The starting design was a 122-residue nanobody directed at a FeoA family protein from an unclassified Hydrogenobaculum.

Target sequence: MRLVEATQDKELKIKGYVVKGHNENPGWKRKLISMGIVPGVSVKILRKDDRNMILKVYNSRISICNCLADKVEVE

Starting nanobody: QVQLQESGGGSVQAGGSLKLSCAASGRSISIDVFGWFRQAPGQDREFVATIPYSGRAYYADSVKGRFTISRDNAKNTGYLQMNSLKPEDTAVYYCAALDADNDDTGVVFDYWGQGTQVTVSS

Co-folded model of the target and the binder:
């Protein structure tokens, strides 16, 4: 399941990344990694709207765009 | 190409400590993330810890507070300090590395070591 599609307030585990299309944003993996979104990490969606979401990652709260959340697979 | 070589595995009694090392070698290497994974007999490979070249380390809940991942960027070497070891920590430990410039695949870790055995007896 994609992180962008995931249920709010449910604990999710990052499974991996998904490549969509060929016109990628260079550095998207490095951006996700810098935010702590790496395989094996648990996250929770605290809020989301039509463009962005707030994630709890470890002891931090971060904002990511839905475009990046769509590159992330969770379970 | 990057080659990863783990070292520091062995046998220890419960409550003991071990420090694993992962030396990366190769031409013009850039290691954006070091990771440690482990696999016990009959189980799937399990995430242990990751550390990006800058930023904070992340840990599996089962090892938080007992394990510390670190890296020495000048030596291209990652480390896993394992304290308060338990028999359930017994596994083959694998080092993994990511070069984040490879944006055209969904592969997370590009390079894997051969593994080093850690055995914790009660």
């Amino acid at each position: 399941m994609r992180l962008v599609e995931a249920t709010q307030d449910k604990e999710l585990k990052i499974k991996g990344y998904v490549v969509k299309g060929h016109n990628e944003n260079p550095g998207w993996k490095r951006k996700l990694i810098s935010m702590g979104i790496v395989p094996g990490v648990s996250v929770k969606i605290l809020r989301k709207d039509d463009r962005n979401m707030i994630l709890k990652v470890y002891n931090s709260r971060i904002s990511i765009c839905n475009c990046l959340a769509d590159k992330v697979e969770v379970e | 190409q990057v080659q990863l070589q783990e070292s520091g595995g062995g046998s220890v009694q419960a409550g003991g400590s071990l420090k694993l090392s992962c030396a990366a070698s190769g031409r013009s290497i850039s290691i954006d993330v070091f990771g440690w994974f482990r696999q016990a007999p009959g189980q799937d490979r399990e995430f242990v810890a990751t550390i990006p070249y800058s930023g904070r380390a992340y840990y599996a809940d089962s090892v938080k507070g007992r394990f510390t991942i670190s890296r020495d960027n000048a030596k291209n070497t990652g480390y896993l300090q394992m304290n308060s070891l338990k028999p359930e920590d017994t596994a083959v430990y694998y080092c993994a590395a990511l070069d984040a410039d490879n944006d055209d695949t969904g592969v997370v870790f590009d390079y894997w070591g051969q593994g080093t055995q850690v055995t914790v007896s009660s």

Numbering is sequential along each chain rather than by an antibody scheme, and residues belong to the nanobody unless labelled as the target's. All structures and outcomes are model predictions, which experiments might not bear out.

CDR3 lay against target Trp28, Lys29, Arg30 and Ile33, all helical, and reached target Tyr17 and Pro39. Asp32 in CDR1 and Asp101 in CDR3 formed salt bridges with target Arg30. In CDR2, Tyr58 rested on target Gly36, Val41 and Tyr58. This design was the first template.

The first mutant had glycine in place of Val108, which had packed against target Tyr17 and Pro39. With glycine present, predicted binding was enhanced, and the mutant became the template. Gly108 made a backbone-to-backbone hydrogen bond with target Lys15, although Asp103 lost its hold on target Gly27 and Trp28. Shedding the side chain may have let the loop settle against the target's strand.

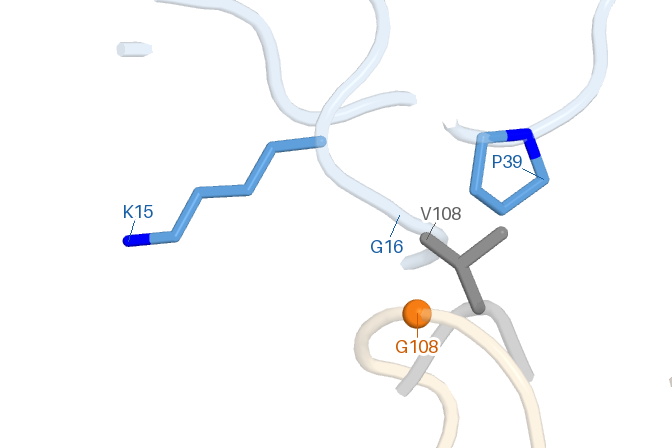
Glycine in place of Val108 near target Lys15, Gly16 and Pro39, with the old binder laid onto the new pose (old side chain gray, new orange, target blue). The close-ups each come from a single predicted structure, whose polar contacts are dashed; the text counts only contacts that most of the models share.

Next came isoleucine in place of Val107, which in the template leaned on target Lys15. The modelled grip was about as tight as before, and the template stayed. Ile107 only grazed target Lys15 and Gly16, so a slightly longer aliphatic chain apparently offered nothing.

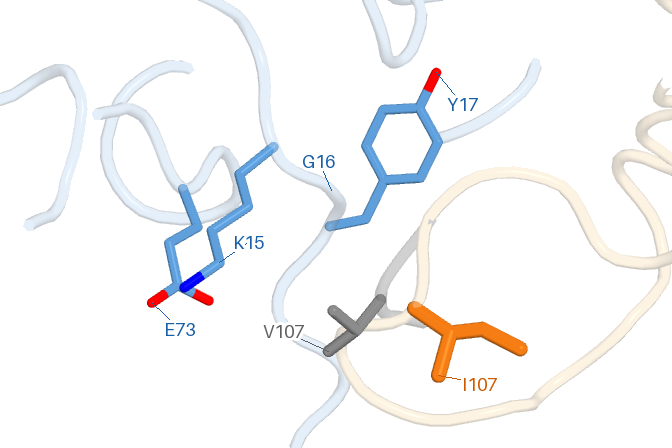
Isoleucine in place of Val107, with target Lys15, Gly16, Tyr17 and Glu73.

Proline in place of Ala100 was paired with threonine in place of Asp103. The alanine had rested on target Lys29 and Arg30, while the aspartate brushed target Val19. The pair improved predicted affinity and was carried forward. Pro100 lay against target Arg30, Thr103 met target Trp28, and Leu98 and Asp99 engaged target Lys29, though Asp32 lost its salt bridge. A stiffer loop or an uncharged neighbor for the tryptophan could have been responsible.

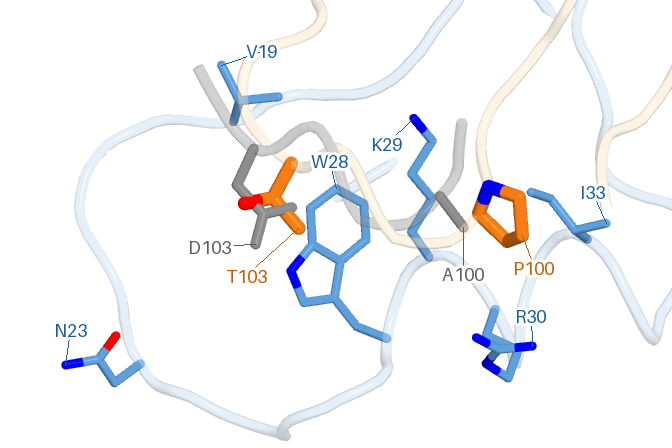
Proline in place of Ala100 and threonine in place of Asp103, with target Trp28, Lys29 and Arg30.

Valine in place of Thr50 altered a CDR2 residue in light contact with target Val38 and Val41. In its presence, computed binding was diminished, and it was dropped. Val50 packed against target Val38, but CDR3 lost backbone hydrogen bonds to target Lys15 and Tyr17, which probably outweighed the local gain.

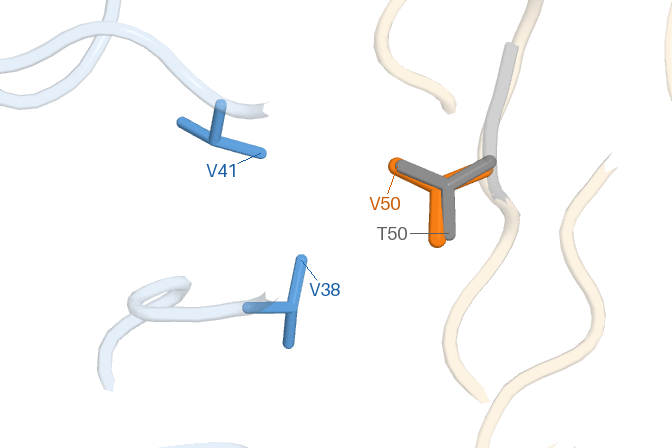
Valine in place of Thr50, with target Val38 and Val41.

Tyrosine in place of Asp104 came with phenylalanine in place of Gly108. The aspartate had skimmed target Val19, and the glycine had bonded to the backbone of target Lys15. The predicted grip was far looser, and neither was kept. No reliable pose emerged; crowding at position 108 was possible, but either ring could have been at fault.

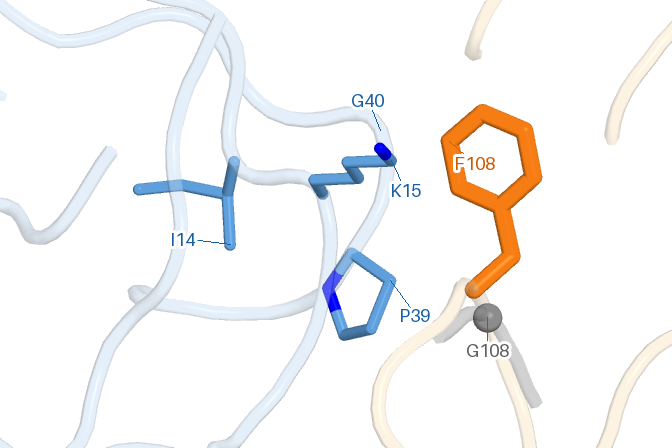
Phenylalanine in place of Gly108, with target Ile14, Lys15, Pro39 and Gly40.

Another mutant had glycine in place of Tyr58 and tyrosine in place of Pro100, residues that had rested on target Tyr58 and Arg30, respectively. The combination greatly weakened predicted affinity and was discarded. The model could not place it with confidence. Losing a ring in CDR2 and adding bulk beside the target helix were both plausible causes.

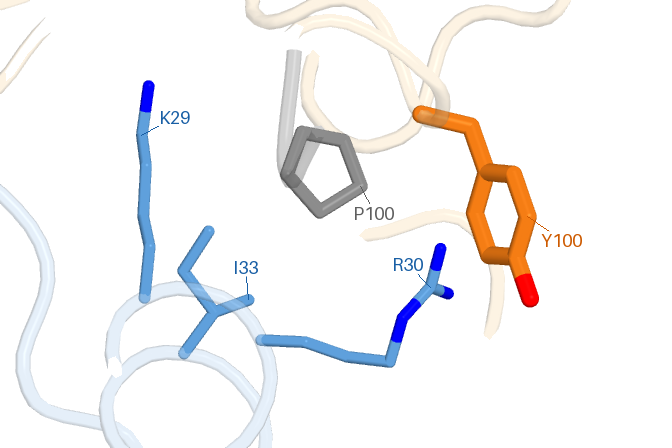
Tyrosine in place of Pro100 near target Lys29, Arg30 and Ile33, with the mutant laid onto the earlier pose.

Three substitutions came together: leucine in place of Pro52, leucine in place of Asp104 and tyrosine in place of Phe109. Pro52 had lacked a steady contact, Asp104 had grazed target Val19, and Phe109 had lain on target Pro39. With these present, modelled binding was enhanced, giving a new template. Tyr109 kept the packing and added a hydrogen bond to the backbone of target Pro39, while both leucines touched only lightly. Asp32 regained its salt bridge, and contacts with target Lys15 lapsed. The new hydroxyl was a likely contributor, but was never tested alone.

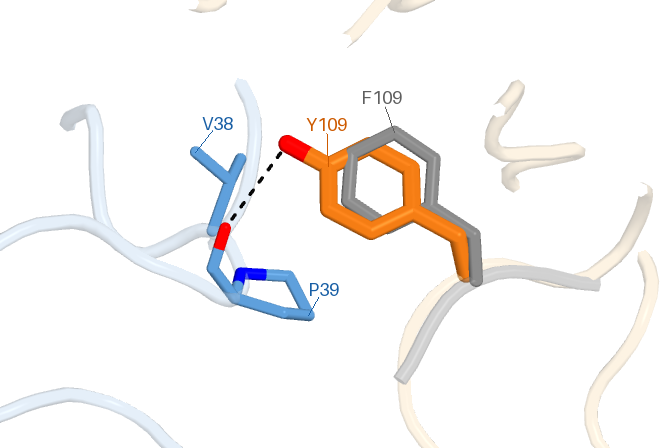
Tyrosine in place of Phe109, with target Val38 and Pro39.

Arginine in place of Tyr58 replaced the ring lying on target Gly36, Val41 and Tyr58. The computed grip was looser, so tyrosine stayed. Arg58 reached the latter two but missed target Gly36, and the backbone of Tyr59 lost a hydrogen bond to target Tyr58. A flexible, charged chain probably covered this largely nonpolar patch less well.

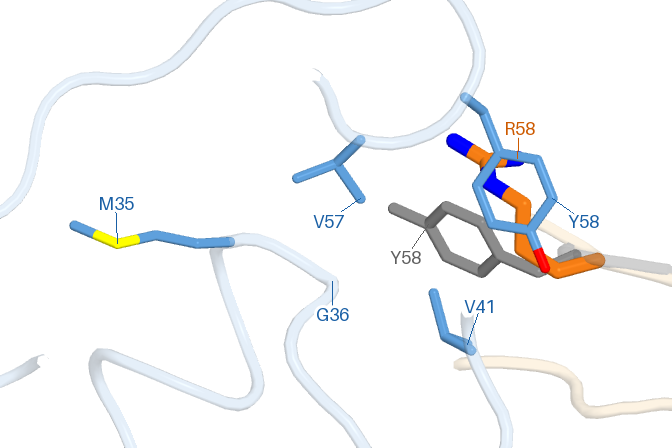
Arginine in place of Tyr58, with target Gly36, Val41 and Tyr58.

Glutamate in place of Ile31 accompanied tyrosine in place of Val107. The isoleucine had no lasting contact, and the valine only brushed target Gly16 and Tyr17. Together they improved predicted affinity and entered the template. Glu31 took over from Asp32 in a salt bridge with target Arg30. Tyr107 spread across target Lys15, Gly16, Tyr17 and Glu73, hydrogen-bonding to Glu73 and pairing backbones with Tyr17. Better coverage of these strands may have helped, though the two effects were not separated.

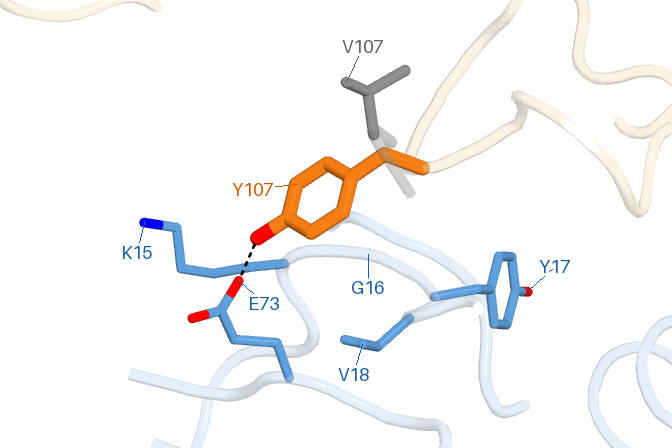
Tyrosine in place of Val107, with target Lys15, Gly16, Tyr17 and Glu73.

Tryptophan was tried in place of both Tyr58, on its patch around target Val41, and Leu98, which lay against target Lys29 and Pro39. With both present, predicted binding was sharply diminished, and the template stood. No dependable pose was found, perhaps because one or both sites lacked room for the larger ring.

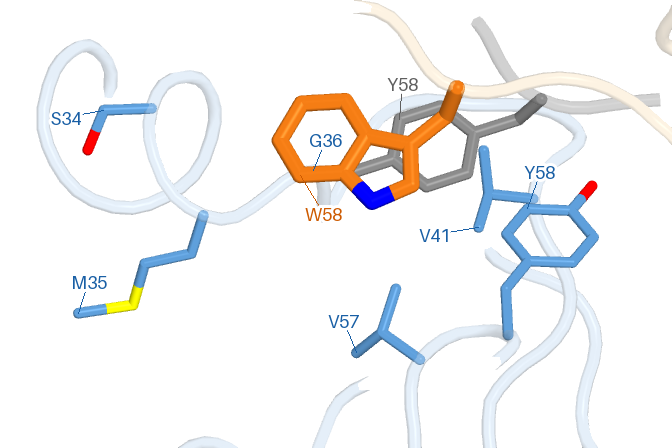
Tryptophan in place of Tyr58, with target Gly36, Val41 and Tyr58.

Proline in place of Tyr107 changed the residue spanning target Lys15 to Tyr17 and Glu73. The modelled grip was looser, and the mutant was set aside. Pro107 merely skimmed target Lys15 and Gly16. Proline has neither an aromatic face nor a backbone NH to donate, which likely explained the lost packing and strand pairing.

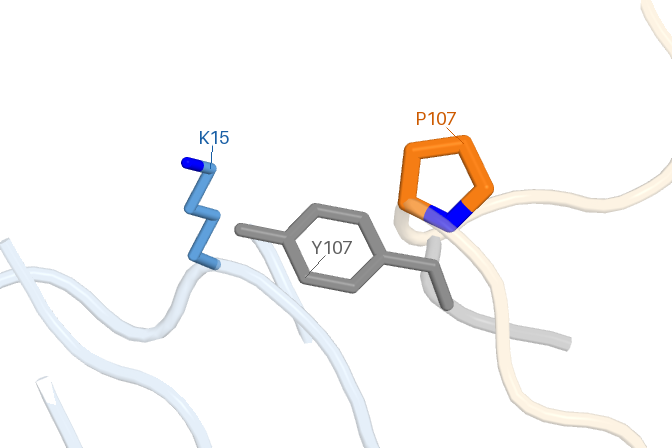
Proline in place of Tyr107 near target Lys15, with the old binder laid onto the new pose.

The next mutant had valine in place of Tyr58, arginine in place of Tyr59 and phenylalanine in place of Leu98. Both tyrosines had contacted target Tyr58, and the leucine target Lys29 and Pro39. The set greatly weakened computed affinity and was dropped. Phe98 found target Tyr17, Ile33 and Pro39, but Val58 missed target Gly36, Arg59 lost the backbone hydrogen bond, and Arg56 and Lys64 let go. A loosened CDR2 region may have been the main cost.

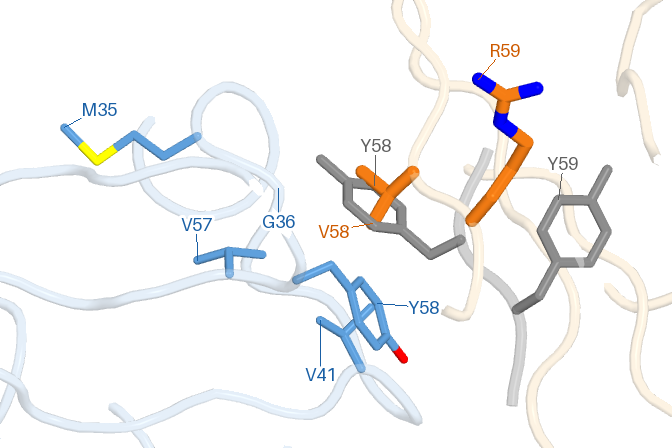
Valine in place of Tyr58 and arginine in place of Tyr59, with target Gly36, Val41 and Tyr58.

Glycine in place of Arg56 came with phenylalanine in place of Tyr107. The old side chains had hydrogen-bonded to target Ser60 and Glu73, respectively. In their absence, predicted binding was essentially unaffected, and the template stayed. Both bonds disappeared, but Phe107 kept most of the packing and the backbone pairing with target Tyr17, suggesting that the ring mattered more than its hydroxyl.

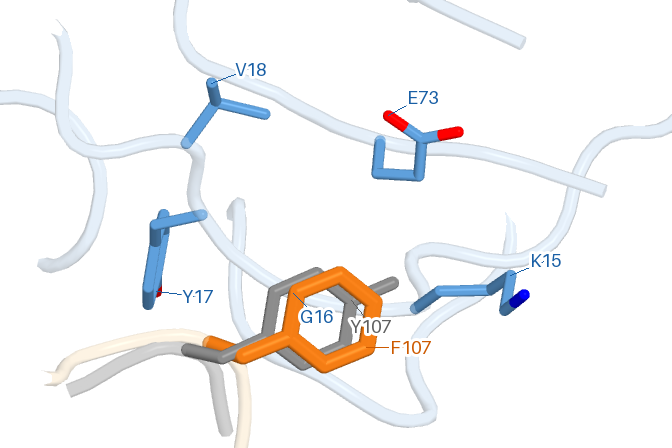
Phenylalanine in place of Tyr107, with target Lys15, Gly16, Tyr17 and Glu73.

Phenylalanine in place of Thr103 enlarged a residue resting on target Trp28 and Lys29. The computed grip was neither clearly tighter nor looser, so threonine remained. Phe103 also reached target Pro26, while backbone bonding to the strand shifted from Tyr107 to Gly106 and Gly108. Gains and losses apparently cancelled.

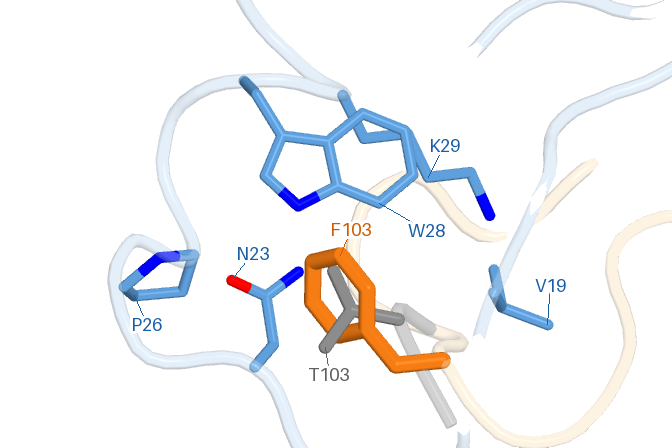
Phenylalanine in place of Thr103, with target Pro26, Trp28 and Lys29.

Leucine in place of Ile29, which had no steady contact, was combined with threonine in place of Gly108, which by then only grazed target Pro39. The pair left predicted affinity about as it was and was not adopted. Leu29 stayed clear of the target and Thr108 packed against target Pro39, so this template seemed to have room for a small side chain there.

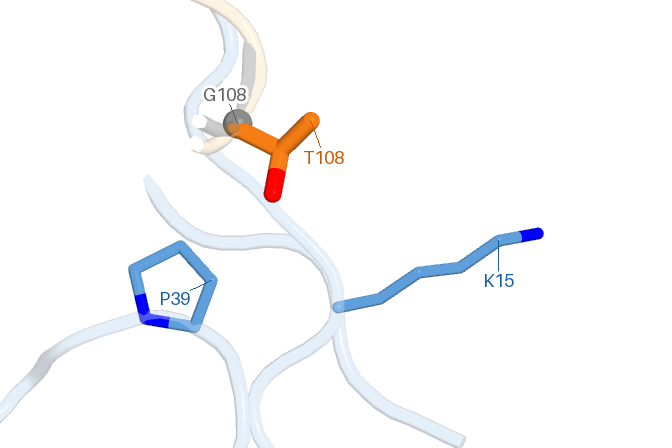
Threonine in place of Gly108, with target Lys15 and Pro39.

Asparagine in place of Gly106 came with lysine in place of Asp110. Both old residues had lightly touched target Lys29, and the glycine also target Tyr17. With these substitutions, modelled binding was diminished, and neither was kept. Asn106 bonded to the backbone of target Val19, but Lys110 made no steady contact, and Asp99 and Thr103 released target Lys29. Charge repulsion or a reshaped loop may have been responsible.

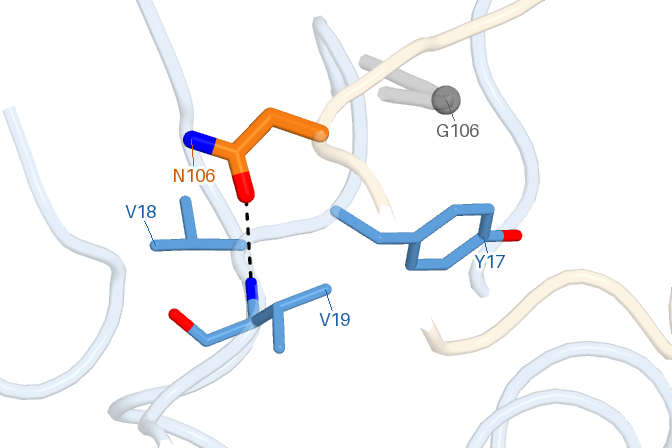
Asparagine in place of Gly106 near target Tyr17, Val18 and Val19, with the old binder laid onto the new pose.

Glycine in place of Asp99 was paired with isoleucine in place of Thr103. Asp99 had made a backbone hydrogen bond to target Lys29, and Thr103 had packed on target Trp28 and Lys29. The predicted grip was much looser, leaving the template unchanged. Gly99 kept its bond, but Ile103 only brushed target Val19, and Tyr107 lost its backbone pairing. Since position 103 had tolerated phenylalanine, added flexibility at 99 was a suspect, although isoleucine's branched shape could also have mattered.

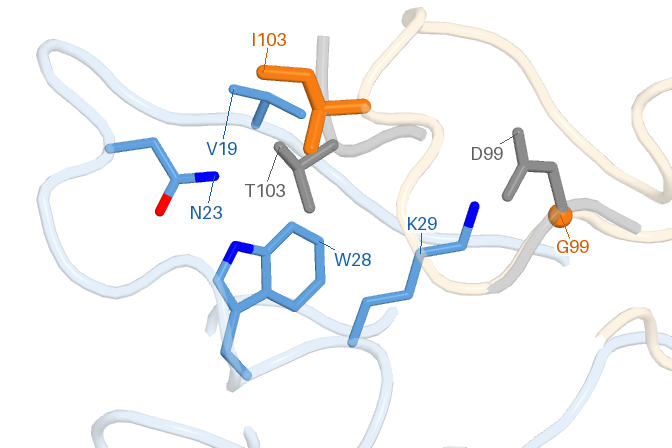
Isoleucine in place of Thr103 and glycine in place of Asp99, with target Val19, Trp28 and Lys29.

Glutamate in place of Tyr107, which covered the target's strands, came with proline in place of Gly108, which skimmed target Pro39. The pair weakened computed affinity and was dropped. Pro108 packed on target Pro39, but Glu107 held no steady contact. It lacked the ring and may have been repelled by target Glu73.

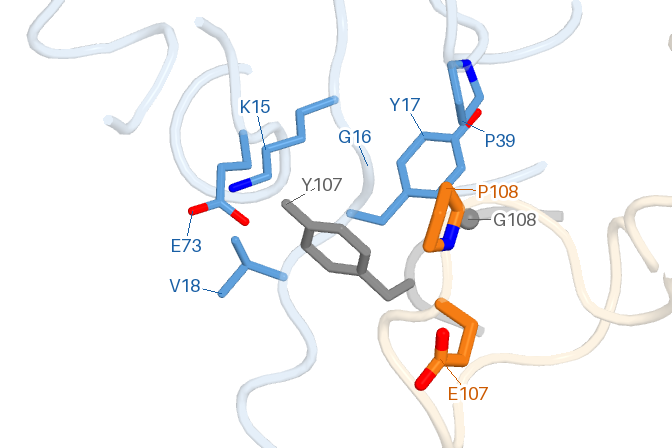
Glutamate in place of Tyr107 and proline in place of Gly108, with target Lys15, Tyr17, Pro39 and Glu73.

Another mutant carried asparagine in place of Tyr58, glutamate in place of Asp101 and tryptophan in place of Tyr107. The old residues had engaged the patch around target Val41, target Arg30 and the target's strands, respectively. With all three present, predicted binding was greatly diminished, and none was kept. Glu101 preserved the salt bridge, but Asn58 touched only target Tyr58, and Trp107 retained just target Lys15 and the backbone pairing. Reduced coverage at both tyrosine sites was the likely cost.

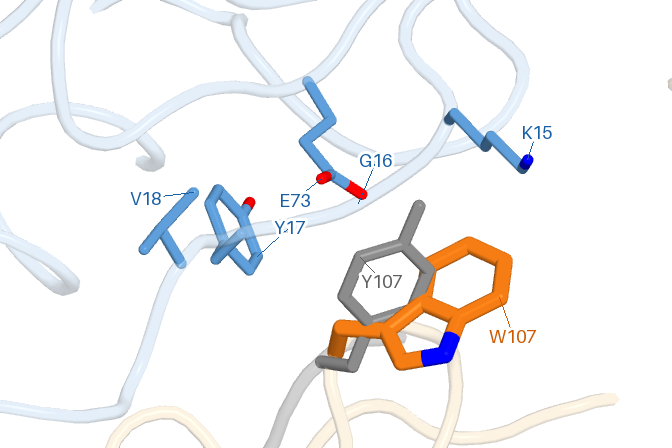
Tryptophan in place of Tyr107, with target Lys15, Gly16, Tyr17 and Glu73.

The best design overall carried Glu31, Leu52, Pro100, Thr103, Leu104, Tyr107, Gly108 and Tyr109. It was predicted to bind far better than the starting design, with a confidently modelled interface.

Final nanobody: QVQLQESGGGSVQAGGSLKLSCAASGRSISEDVFGWFRQAPGQDREFVATILYSGRAYYADSVKGRFTISRDNAKNTGYLQMNSLKPEDTAVYYCAALDPDNTLTGYGYDYWGQGTQVTVSS

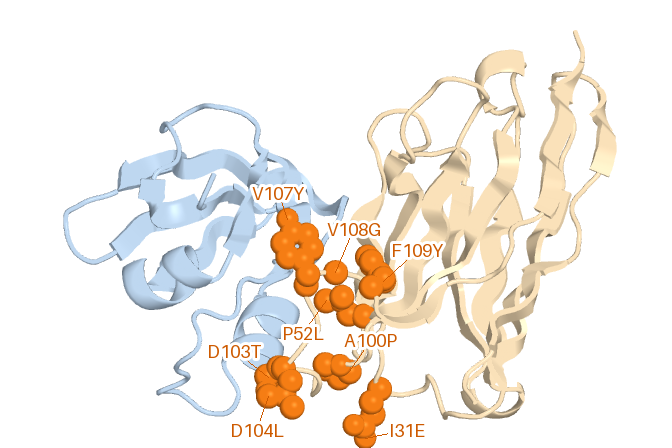
The final complex, with the target pale blue, the nanobody pale orange and side chains that differ from the start as orange spheres.

The predictions favored a binder with aromatic rings on two separate patches. Tyr58 covered target Gly36, Val41 and Tyr58, and every mutant that replaced it fared worse, though only arginine was tried alone. Position 107 suited tyrosine or phenylalanine, with its backbone free to pair with target Tyr17. Along the target helix, the favored design offered acidic residues at 31 and 101 to Arg30, proline at 100, and an uncharged residue at 103 against Trp28 and Lys29. Target Pro39 was met by Leu98 and Tyr109, with a small residue at 108.

The predictions argued against proline at 107 and valine at 50. From combined substitutions, they also cautioned against glutamate at 107, large rings at 98, 100 or 108, glycine at 99 and lysine at 110. A new local contact seldom paid when CDR3 lost its backbone hydrogen bonds or its hold on target Lys29.